User: The target is a protein-tyrosine phosphatase from Hyphomicrobiaceae, and the sequence may be one domain of it. The binder is an 88-residue minibinder. How does the starting design sit?
Target sequence: MTARLKTVLVLCTGNSARSIMAEALINSLGAGQWRAVSAGSKPTGRVNPFALAALKAAGIPPPEMPRSKSWNEFATTGAPPIDLVLTVCDSAANETCPRFHGPARVVHLPFPDPAAVEGSDTIILDAFQTVLADMQRMLPSLLMRQADCPTPR
Starting binder: MRRHGKYVEVRVRLSGDIVLDVLIINGRVAIVRVRFRGRKRPKKLVVFYDPDRDTVEVQLDEGIEPEIVERIAEIVRRVLREYRRLNQ

In silico complex, binder last:
């Protein structure tokens, strides 16, 4: 038996806002338990700047090379094994994902889409900060429970 | 110079063709709206400020020319440094 970081793949459709914030948050929490990556079914190709600003304002390190990317990257032959698939938006939970490597156990915890909010930059930023705060409240206990789940033989 | 609730916005003219709206989120991060003369939509970028080193890191999401980004980064560094000084 070897202790290794478990990998969570955070999914949302665009991989630009919620999944980016959740990825960064989980990596800031996982002192030796989890590493997070993120992807989307229909990636926008661009990370939302409000996601990066909200992370930094909260003292959470943003990804060094933030990238909106396809979930197909995690189904390629050389892709790392996935222990947990975390869907953070309802549309991703209803989509048929590729076959990922590893156990790839699916858990769904949806959050509102802050990128759908219209208004001034301050209104949009407040929406991102609110979703991030909800993630900070909810994700640590979820990940703790999933880390304690029995693994297959 | 303008307050938007808990945020401060500063407008800076970079050149005759370029105006910046710097939304200061706190003393470590700003969102910059870059307005180009003759363009309908401003471009946005995020600037991170390290007060211990007095340095900035720019996150580029919208393809602004690197020379312009460098000039924006220096202006925002001074803006955030001054903001922090006035709010101590």
């Amino acid at each position: 038996m070897t202790a290794r970081l478990k990998t969570v793949l955070v999914l949302c459709t665009g991989n630009s806002a919620r999944s980016i914030m959740a990825e960064a948050l989980i990596n800031s929490l996982g002192a030796g338990q989890w590493r997070a990556v993120s992807a989307g079914s229909k990636p926008t190709g661009r990370v939302n700047p409000f996601a990066l600003a909200a992370l930094k304002a909260a003292g959470i390190p943003p990804p060094e090379m933030p990238r909106s990317k396809s979930w197909n990257e995690f189904a390629t032959t050389g892709a790392p094994p996935i222990d947990l698939v975390l869907t953070v938006c309802d549309s991703a939970a209803n989509e048929t994902c590729p076959r990922f490597h590893g156990p790839a156990r699916v858990v769904h915890l949806p959050f509102p889409d802050p990128a759908a909010v219209e208004g001034s930059d301050t209104i949009i930023l407040d929406a991102f900060q609110t979703v991030l705060a909800d993630m900070q409240r909810m994700l640590p206990s979820l990940l703790m429970r999933q880390a304690d789940c029995p693994t297959p033989r | 110079m303008r307050r938007h609730g808990k945020y401060v916005e500063v407008r800076v003219r970079l050149s005759g063709d370029i105006v910046l709206d710097v939304l200061i989120i706190n003393g470590r991060v700003a969102i910059v709206r870059v307005r180009f003369r003759g363009r309908k939509r401003p471009k946005k970028l995020v600037v991170f400020y390290d007060p211990d080193r007095d340095t900035v890191e720019v996150q580029l999401d919208e393809g602004i020319e690197p020379e312009i980004v460098e000039r924006i980064a220096e202006i925002v560094r001074r803006v955030l440094r001054e903001y922090r000084r006035l709010n101590q």

Model: Mostly through its strands, which lie against two stretches of the target. Y7 packs on the target's T122, L125 and D126 and hydrogen-bonds to D126 and Q129. H4 and L23 also meet T122, and I25 meets L125. R33 and K44 both form salt bridges with D121. On the other stretch, V29, I31, V46 and F48 cover P49, F50, A53, K56, A57 and P62, while E62 pairs with R46. Everything here, poses and binding effects alike, is a structure model's reasonable guess, not a measurement.

User: How would Y7F+R39E+F48E change the binder's engagement with the target?

Model: It is predicted to weaken engagement, and the model no longer settles on a clear placement. Y7 gives up the hydroxyl that lets it hydrogen-bond as well as pack. F48, which lies on the target's K56 and P62, becomes a charged glutamate. R39 had no steady contact to lose. The likeliest reason is lost polar and greasy contact at 7 and 48, though the mutant can't separate them. The current lead stays as it was.

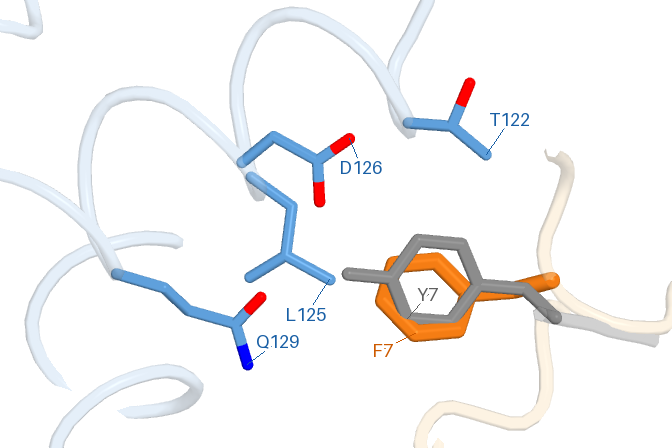
Close-up of Y7F, old side chain gray and new one orange, with the target's T122, L125, D126 and Q129 in blue. These views use one predicted model apiece and draw its polar contacts as dashes; the discussion ignores those that don't recur across predictions.

User: Does Y7H+I31R+R33E render the binder less effective at binding the target?

Model: Yes, much less effective, by prediction, and again no clear placement emerges. R33 holds the target's D121 by a salt bridge, and glutamate there would set negative against negative. I31 sits on F50 and A53, a greasy spot for an arginine, and H7 replaces the tyrosine that reaches D126 and Q129. The charge reversal is a plausible cause, but all three mutations arrive together. The lead is unchanged.

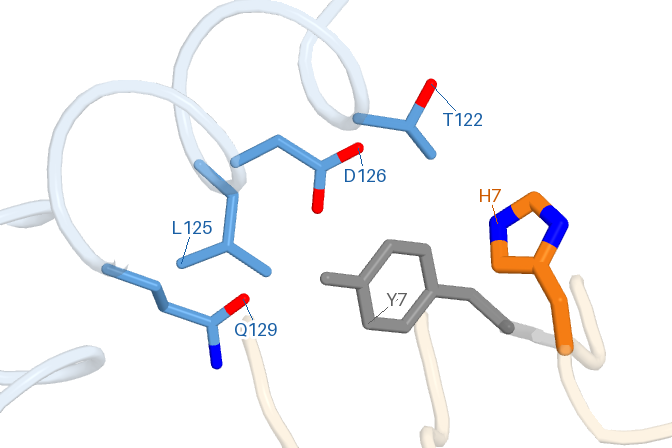
Close-up of Y7H, with the target's T122, L125, D126 and Q129.

User: Will H4I+K44H let the binder engage the target more strongly?

Model: Yes, far more strongly, the model predicts. The contacts don't explain the size of the gain. I4 packs on the target's T122 just as H4 did, and H44 gives up K44's salt bridge with D121 for light contact with P49 and D121. Isoleucine may simply suit the T122 contact better, being greasier, but nothing isolates it from K44H. Both mutations are carried forward into the current lead.

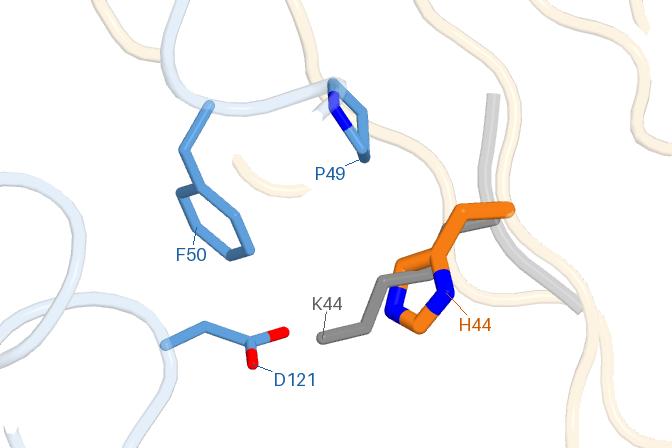
Close-up of K44H, with the target's P49, F50 and D121.

User: Tell me if R28D+Q59E compromises binding.

Model: Yes, binding is predicted to be compromised, though not drastically. Both positions sit at the edge and keep the same slight contacts: 28 with the target's K56, 59 with L52 and P66. The contacts therefore don't account for the drop. One guess is that a charged glutamate is poorly matched to L52 and P66; D28 should, if anything, suit the positive K56. Neither mutation is kept.

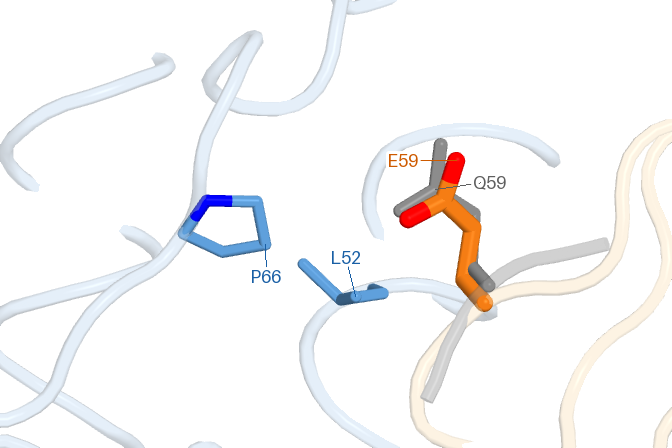
Close-up of Q59E, with the target's L52 and P66.

User: How would V29Q+Q59F change the binder's engagement with the target?

Model: It weakens engagement severely in the prediction, with no dependable pose. V29 packs on the target's A53, K56 and A57, and glutamine puts a polar group where a compact greasy one lay. That is the likelier fault, but F59 comes along with it, swapping a polar side chain for a large aromatic one beside L52 and P66. The lead stands.

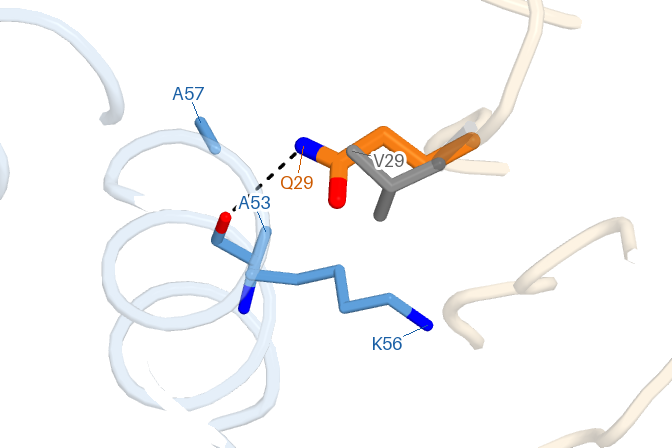
Close-up of V29Q, with the target's A53, K56 and A57.

User: Does Y7R+V46K+F48P render the binder less effective at binding the target?

Model: Yes, far less effective, as modelled, and the placement is lost. Three packing residues change at once: Y7 on the target's T122, L125 and D126, V46 on P49 and A53, and F48 on K56 and P62. R7 could in principle attract D126, but it lacks tyrosine's aromatic ring. Losing so much greasy surface together is probably the trouble, with no single culprit shown. The lead is kept.

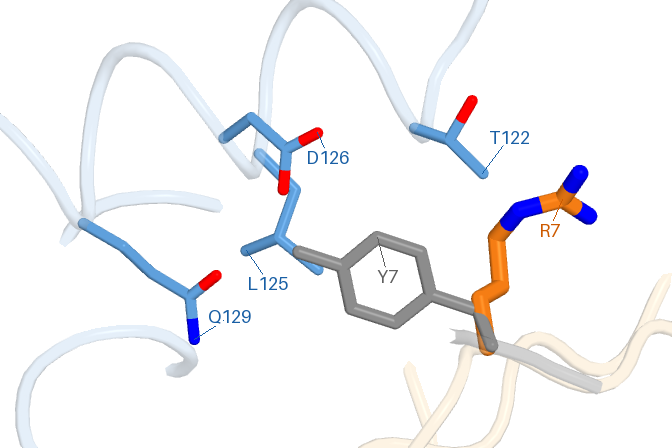
Close-up of Y7R, with the target's T122, L125, D126 and Q129.

User: Will L23M+V46K let the binder engage the target more strongly?

Model: No, it is expected to engage far less strongly, and the model finds no settled pose. L23 packs on the target's D121 and T122, and methionine is still greasy, so that change is mild on paper. V46K is harsher, setting a positive charge against P49 and A53, which offer it no partner. K46 is thus the stronger suspect, but not a proven one. The lead doesn't change.

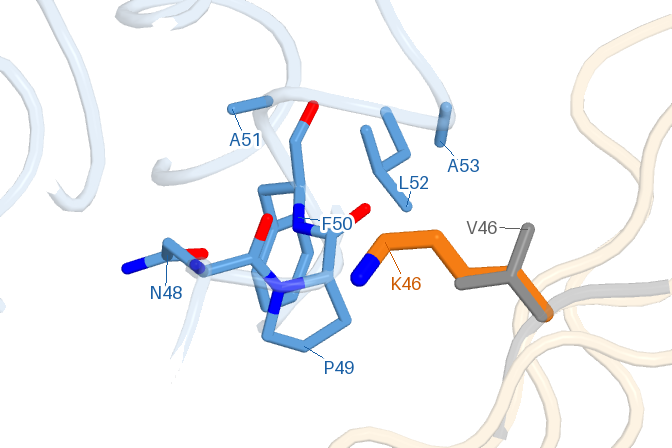
Close-up of V46K, with the target's N48, P49, F50, A51, L52 and A53.

User: Tell me if L23K+I31A+E62L compromises binding.

Model: Yes, the computed loss is large, and the pose dissolves. K23 might be drawn to the target's D121 but gives up leucine's greasy packing there and on T122. A31 is too small to cover F50 and A53 as I31 does. L62 can't form E62's salt bridge with the target's R46. Each change plausibly costs something, and their shares can't be told apart. None is carried forward.

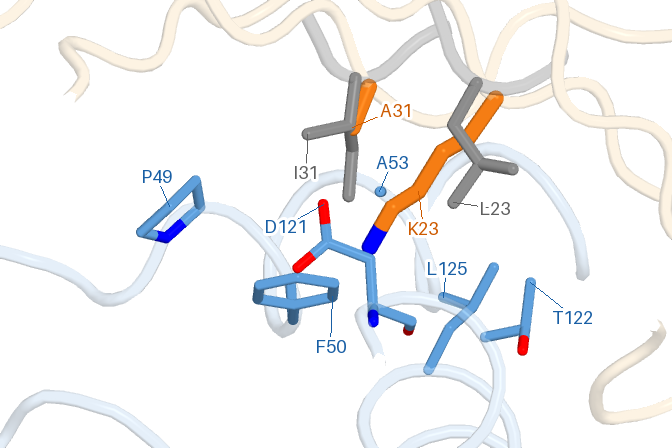
Close-up of L23K and I31A, with the target's P49, F50, A53, D121, T122 and L125.

User: How would I31R+F48D+E62L change the binder's engagement with the target?

Model: It is predicted to weaken engagement greatly, again without a trustworthy placement. Two greasy side chains become charged: I31, which covers the target's F50 and A53, and F48, which covers K56 and P62. D48 could attract K56, yet it has none of phenylalanine's bulk. L62 also drops the charge that pairs with R46. Charge in greasy places is the probable theme, shared among the three. The lead holds.

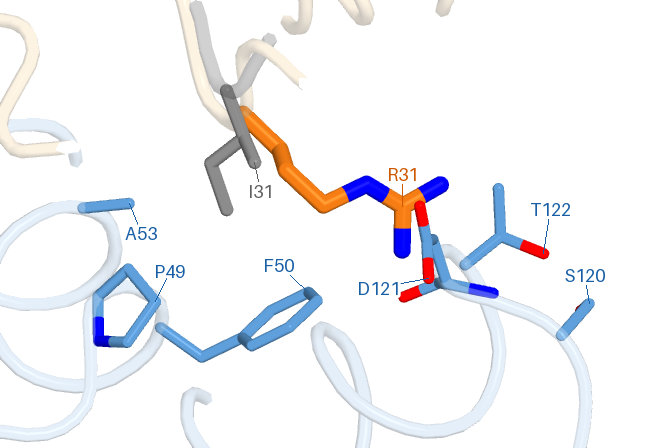
Close-up of I31R, with the target's P49, F50, A53, S120, D121 and T122.

User: Does I25L+K43R+Q59Y render the binder less effective at binding the target?

Model: No, more effective, according to the prediction. L25 keeps I25's contact with the target's L125 and adds A53 and A57. Y59 turns a slight touch into real packing on V47, L52 and P66, plus a hydrogen bond to V47's backbone. K6 gains a bond to Q129, and V46 and F48 now reach L52, though L60 lets go of P49 and L52. R43 has no steady contact. Tyrosine's mix of ring and hydroxyl probably helps, but the credit is shared. All three mutations join the current lead.

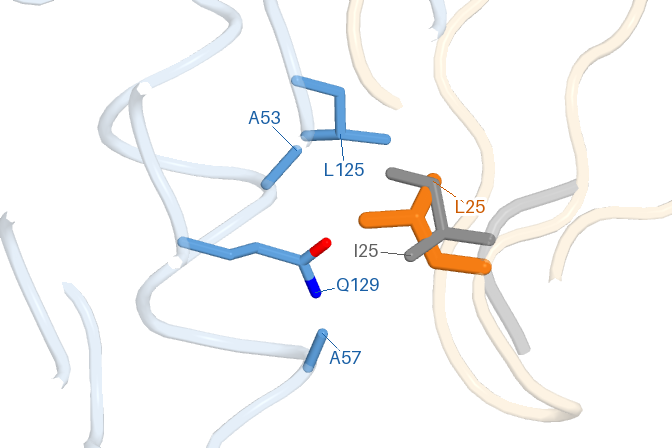
Close-up of I25L, with the target's A53, A57, L125 and Q129.

User: Will N26Y+F48Y+Y59L let the binder engage the target more strongly?

Model: No, far less strongly, in the model's estimate, even though it draws a pose. Y26 gains packing on the target's A57. Y48, however, keeps only K56, losing L52 and P62, and L59 packs on K56 instead of V47, L52 and P66. Leucine has no hydroxyl, so the bond to V47's backbone goes too. Those losses plausibly outweigh the gain. The lead remains.

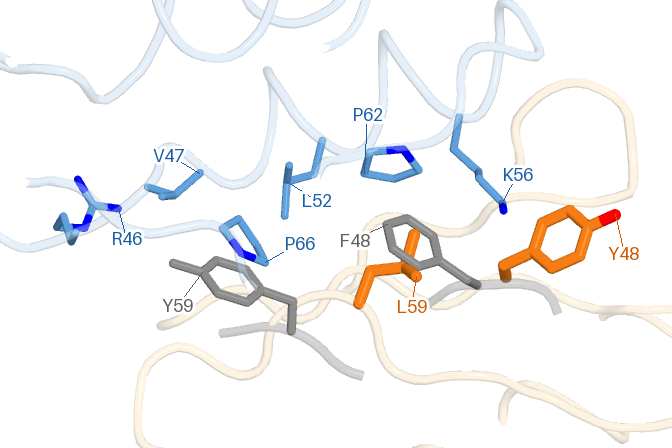
Close-up of Y59L and F48Y, with the target's R46, V47, L52, K56, P62 and P66.

User: Tell me if R11E+G27Q+V46A compromises binding.

Model: It doesn't; binding is predicted to improve. Positions 11 and 27 have no steady contact before or after. A46 keeps the target's P49 but gives up V46's packing on L52 and A53, while I31 gains contact with A53 and Y59 with P49. The smaller alanine may leave its neighbors more room, though the mutant doesn't isolate it. All three mutations enter the current lead.

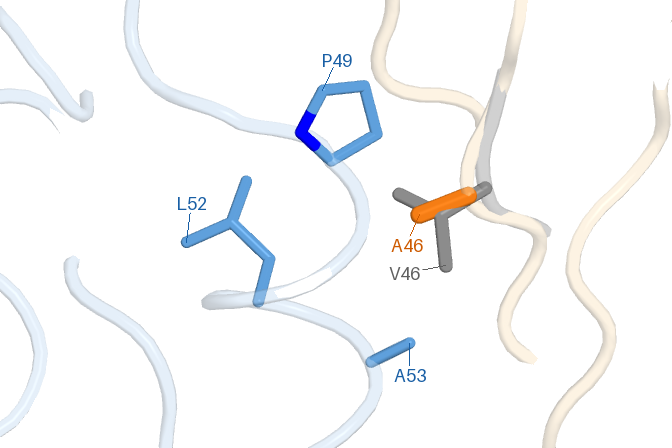
Close-up of V46A, with the target's P49, L52 and A53.

User: How would L25I+L60M+E74D change the binder's engagement with the target?

Model: It leaves engagement about unchanged, by prediction. I25 keeps the target's L125 but loses A53. M60 comes lightly near R46, V47 and P49, and R33 now packs on D121. Against that, K6 loses its salt bridge with D126, Y7 its packing on D126, and V29 its packing on A57. E74D touches nothing. Gains and losses seem roughly to cancel, and isoleucine is nearly the same size and just as greasy as leucine. The lead is retained.

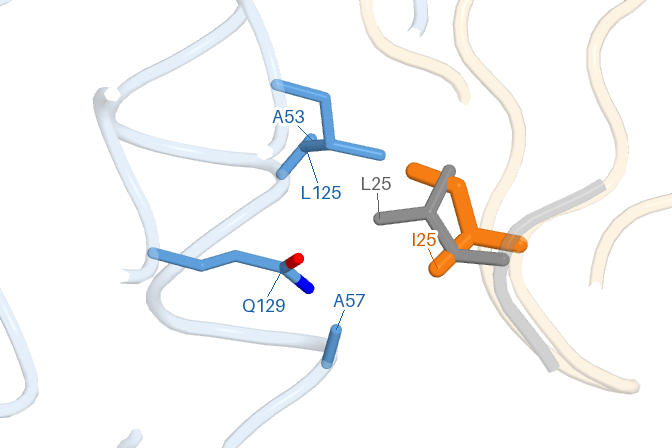
Close-up of L25I, with the target's A53, A57, L125 and Q129.

User: Does V29I+A46R+D61E render the binder less effective at binding the target?

Model: Yes, far less effective, the prediction says, and the binder lands in a different pose. I29 now packs on the target's P112 and D134 rather than A53, K56 and A57. The binder's R46 pairs with D126 and packs on T130, having left P49. E61 loses D61's contacts with P49 and the target's R46, including a backbone hydrogen bond to the latter. A large charged arginine probably can't sit where alanine did, but V29I and D61E may contribute. The lead is untouched.

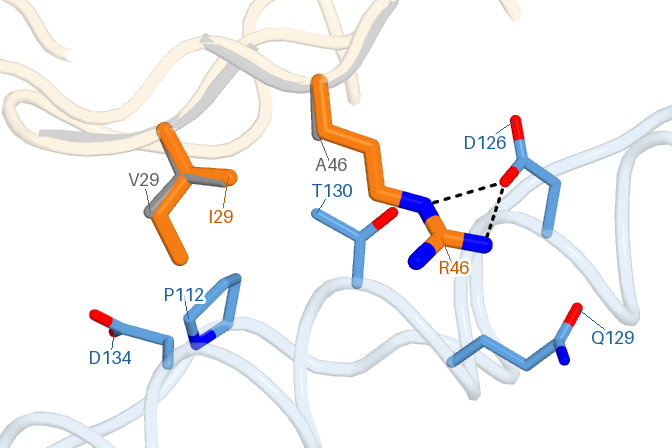
Close-up of V29I and A46R, with the target's P112, D126, Q129, T130 and D134.

User: Will K6P+R28E+L60M let the binder engage the target more strongly?

Model: No, about as strongly, as far as the model can tell. P6 has no charge, so K6's salt bridge with the target's D126 goes, and Y7 loses its contacts with D126 as well. V29 slips off A57, and the binder's E9 comes near D121, a like charge. In return, E28 touches K56, M60 touches R46, V47 and P49, and R33 packs on D121. The small gains may offset the losses. The lead stays.

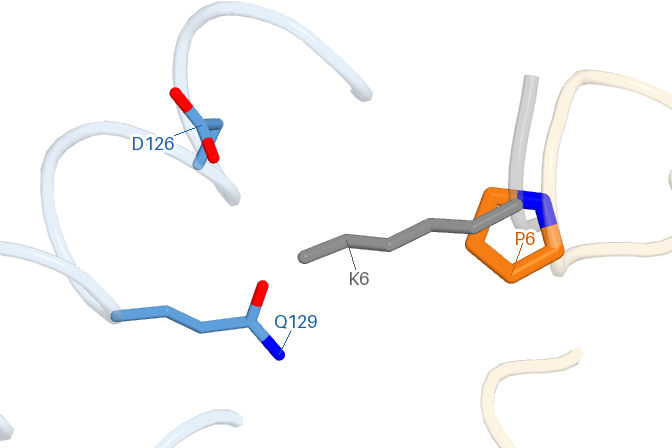
Close-up of K6P, with the target's D126 and Q129.

User: Tell me if K6L+L25F+A46S compromises binding.

Model: Yes, badly, in the prediction, and no firm pose survives. L6 can't pair with the target's D126, but K6P lost that bridge too without a predicted penalty, so it is a weak explanation. F25 is bulkier than the leucine that packs on A53 and L125, and S46 is more polar than the alanine on P49. The bulk at 25 is a reasonable suspect, no more. The lead is kept.

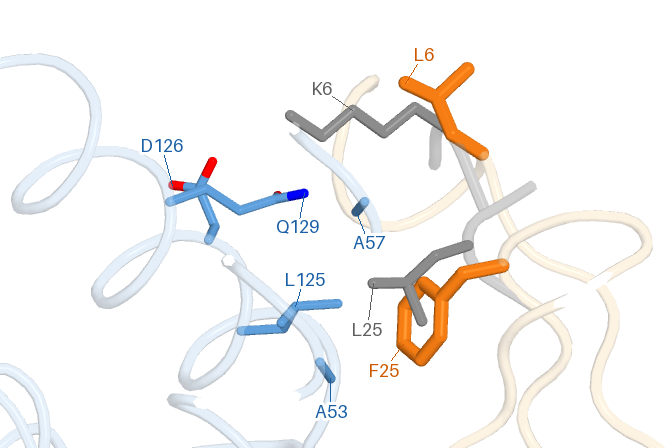
Close-up of L25F and K6L, with the target's A53, A57, L125, D126 and Q129.

User: How would E65D+A73G change the binder's engagement with the target?

Model: It leaves engagement essentially unchanged, as predicted. E65 is in a loop and A73 in the helix, and neither has steady contact with the target before or after. With no interface chemistry altered, a flat result is unsurprising. Neither mutation is adopted.

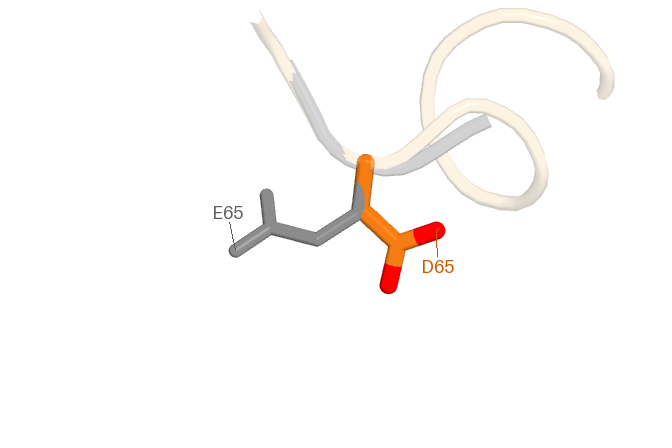
Close-up of E65D, with no target residue close enough to be drawn.

User: Does L23K+Y59K+E62A render the binder less effective at binding the target?

Model: Yes, far less effective, by the model's reckoning, with the pose lost. K59 has no aromatic ring to pack on the target's V47, P49, L52 and P66, and its positive charge lies near R46. K23 replaces the leucine on D121 and T122, and A62 shortens the side chain that packs on R46. Losing Y59's ring is a likely part of it, but not separable from the rest. The lead stands.

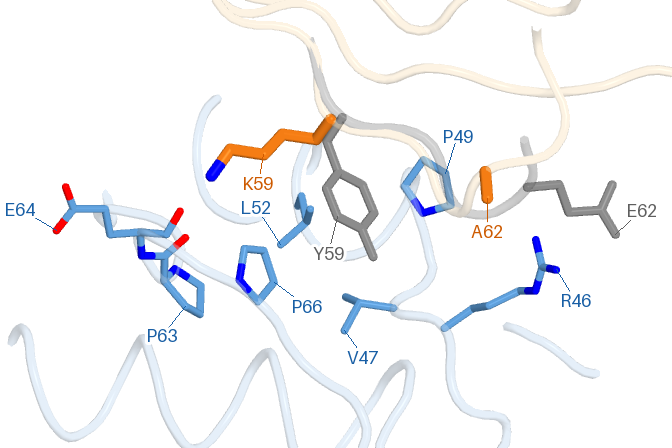
Close-up of Y59K and E62A, with the target's R46, V47, P49, L52, P63, E64 and P66.

User: Which design is the best overall, then?

Model: The one carrying H4I, K44H, I25L, K43R, Q59Y, R11E, G27Q and V46A, predicted to bind far better than the start. In its final pose, H44 packs on the target's F50 and D121 and hydrogen-bonds to D121.
Final binder: MRRIGKYVEVEVRLSGDIVLDVLILNQRVAIVRVRFRGRKRPRHLAVFYDPDRDTVEVYLDEGIEPEIVERIAEIVRRVLREYRRLNQ

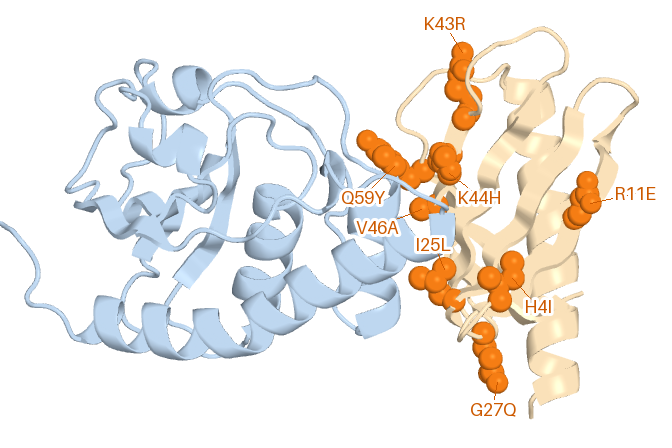
The whole final complex, target pale blue and binder pale orange, with the side chains that differ from the start shown as orange spheres.

User: What does this target want from a binder?

Model: The predictions favor a greasy strand face with polar contacts around it. Against the target's P49, F50, L52, A53, K56, A57 and P62, they favor valine at 29, isoleucine at 31, phenylalanine at 48 and something small and nonpolar at 46. Charged or polar replacements there appear only in losing mutants, as do I31A, V29I and F48Y. Near T122 and L125, leucine suits 23, and leucine or isoleucine suits 25, while phenylalanine at 25 looks risky.

Tyrosine is favored at 7, for D126 and Q129, and at 59, for V47, L52 and P66. Every other residue tried at 7, and glutamate, phenylalanine, leucine or lysine at 59, came in a losing mutant. Keep R33 positive for D121 and E62 acidic beside R46. K6's bridge to D126 looks dispensable, and positions 65 and 73 look tolerant. Because mutations nearly always came in groups, these are leanings for each position, not isolated effects.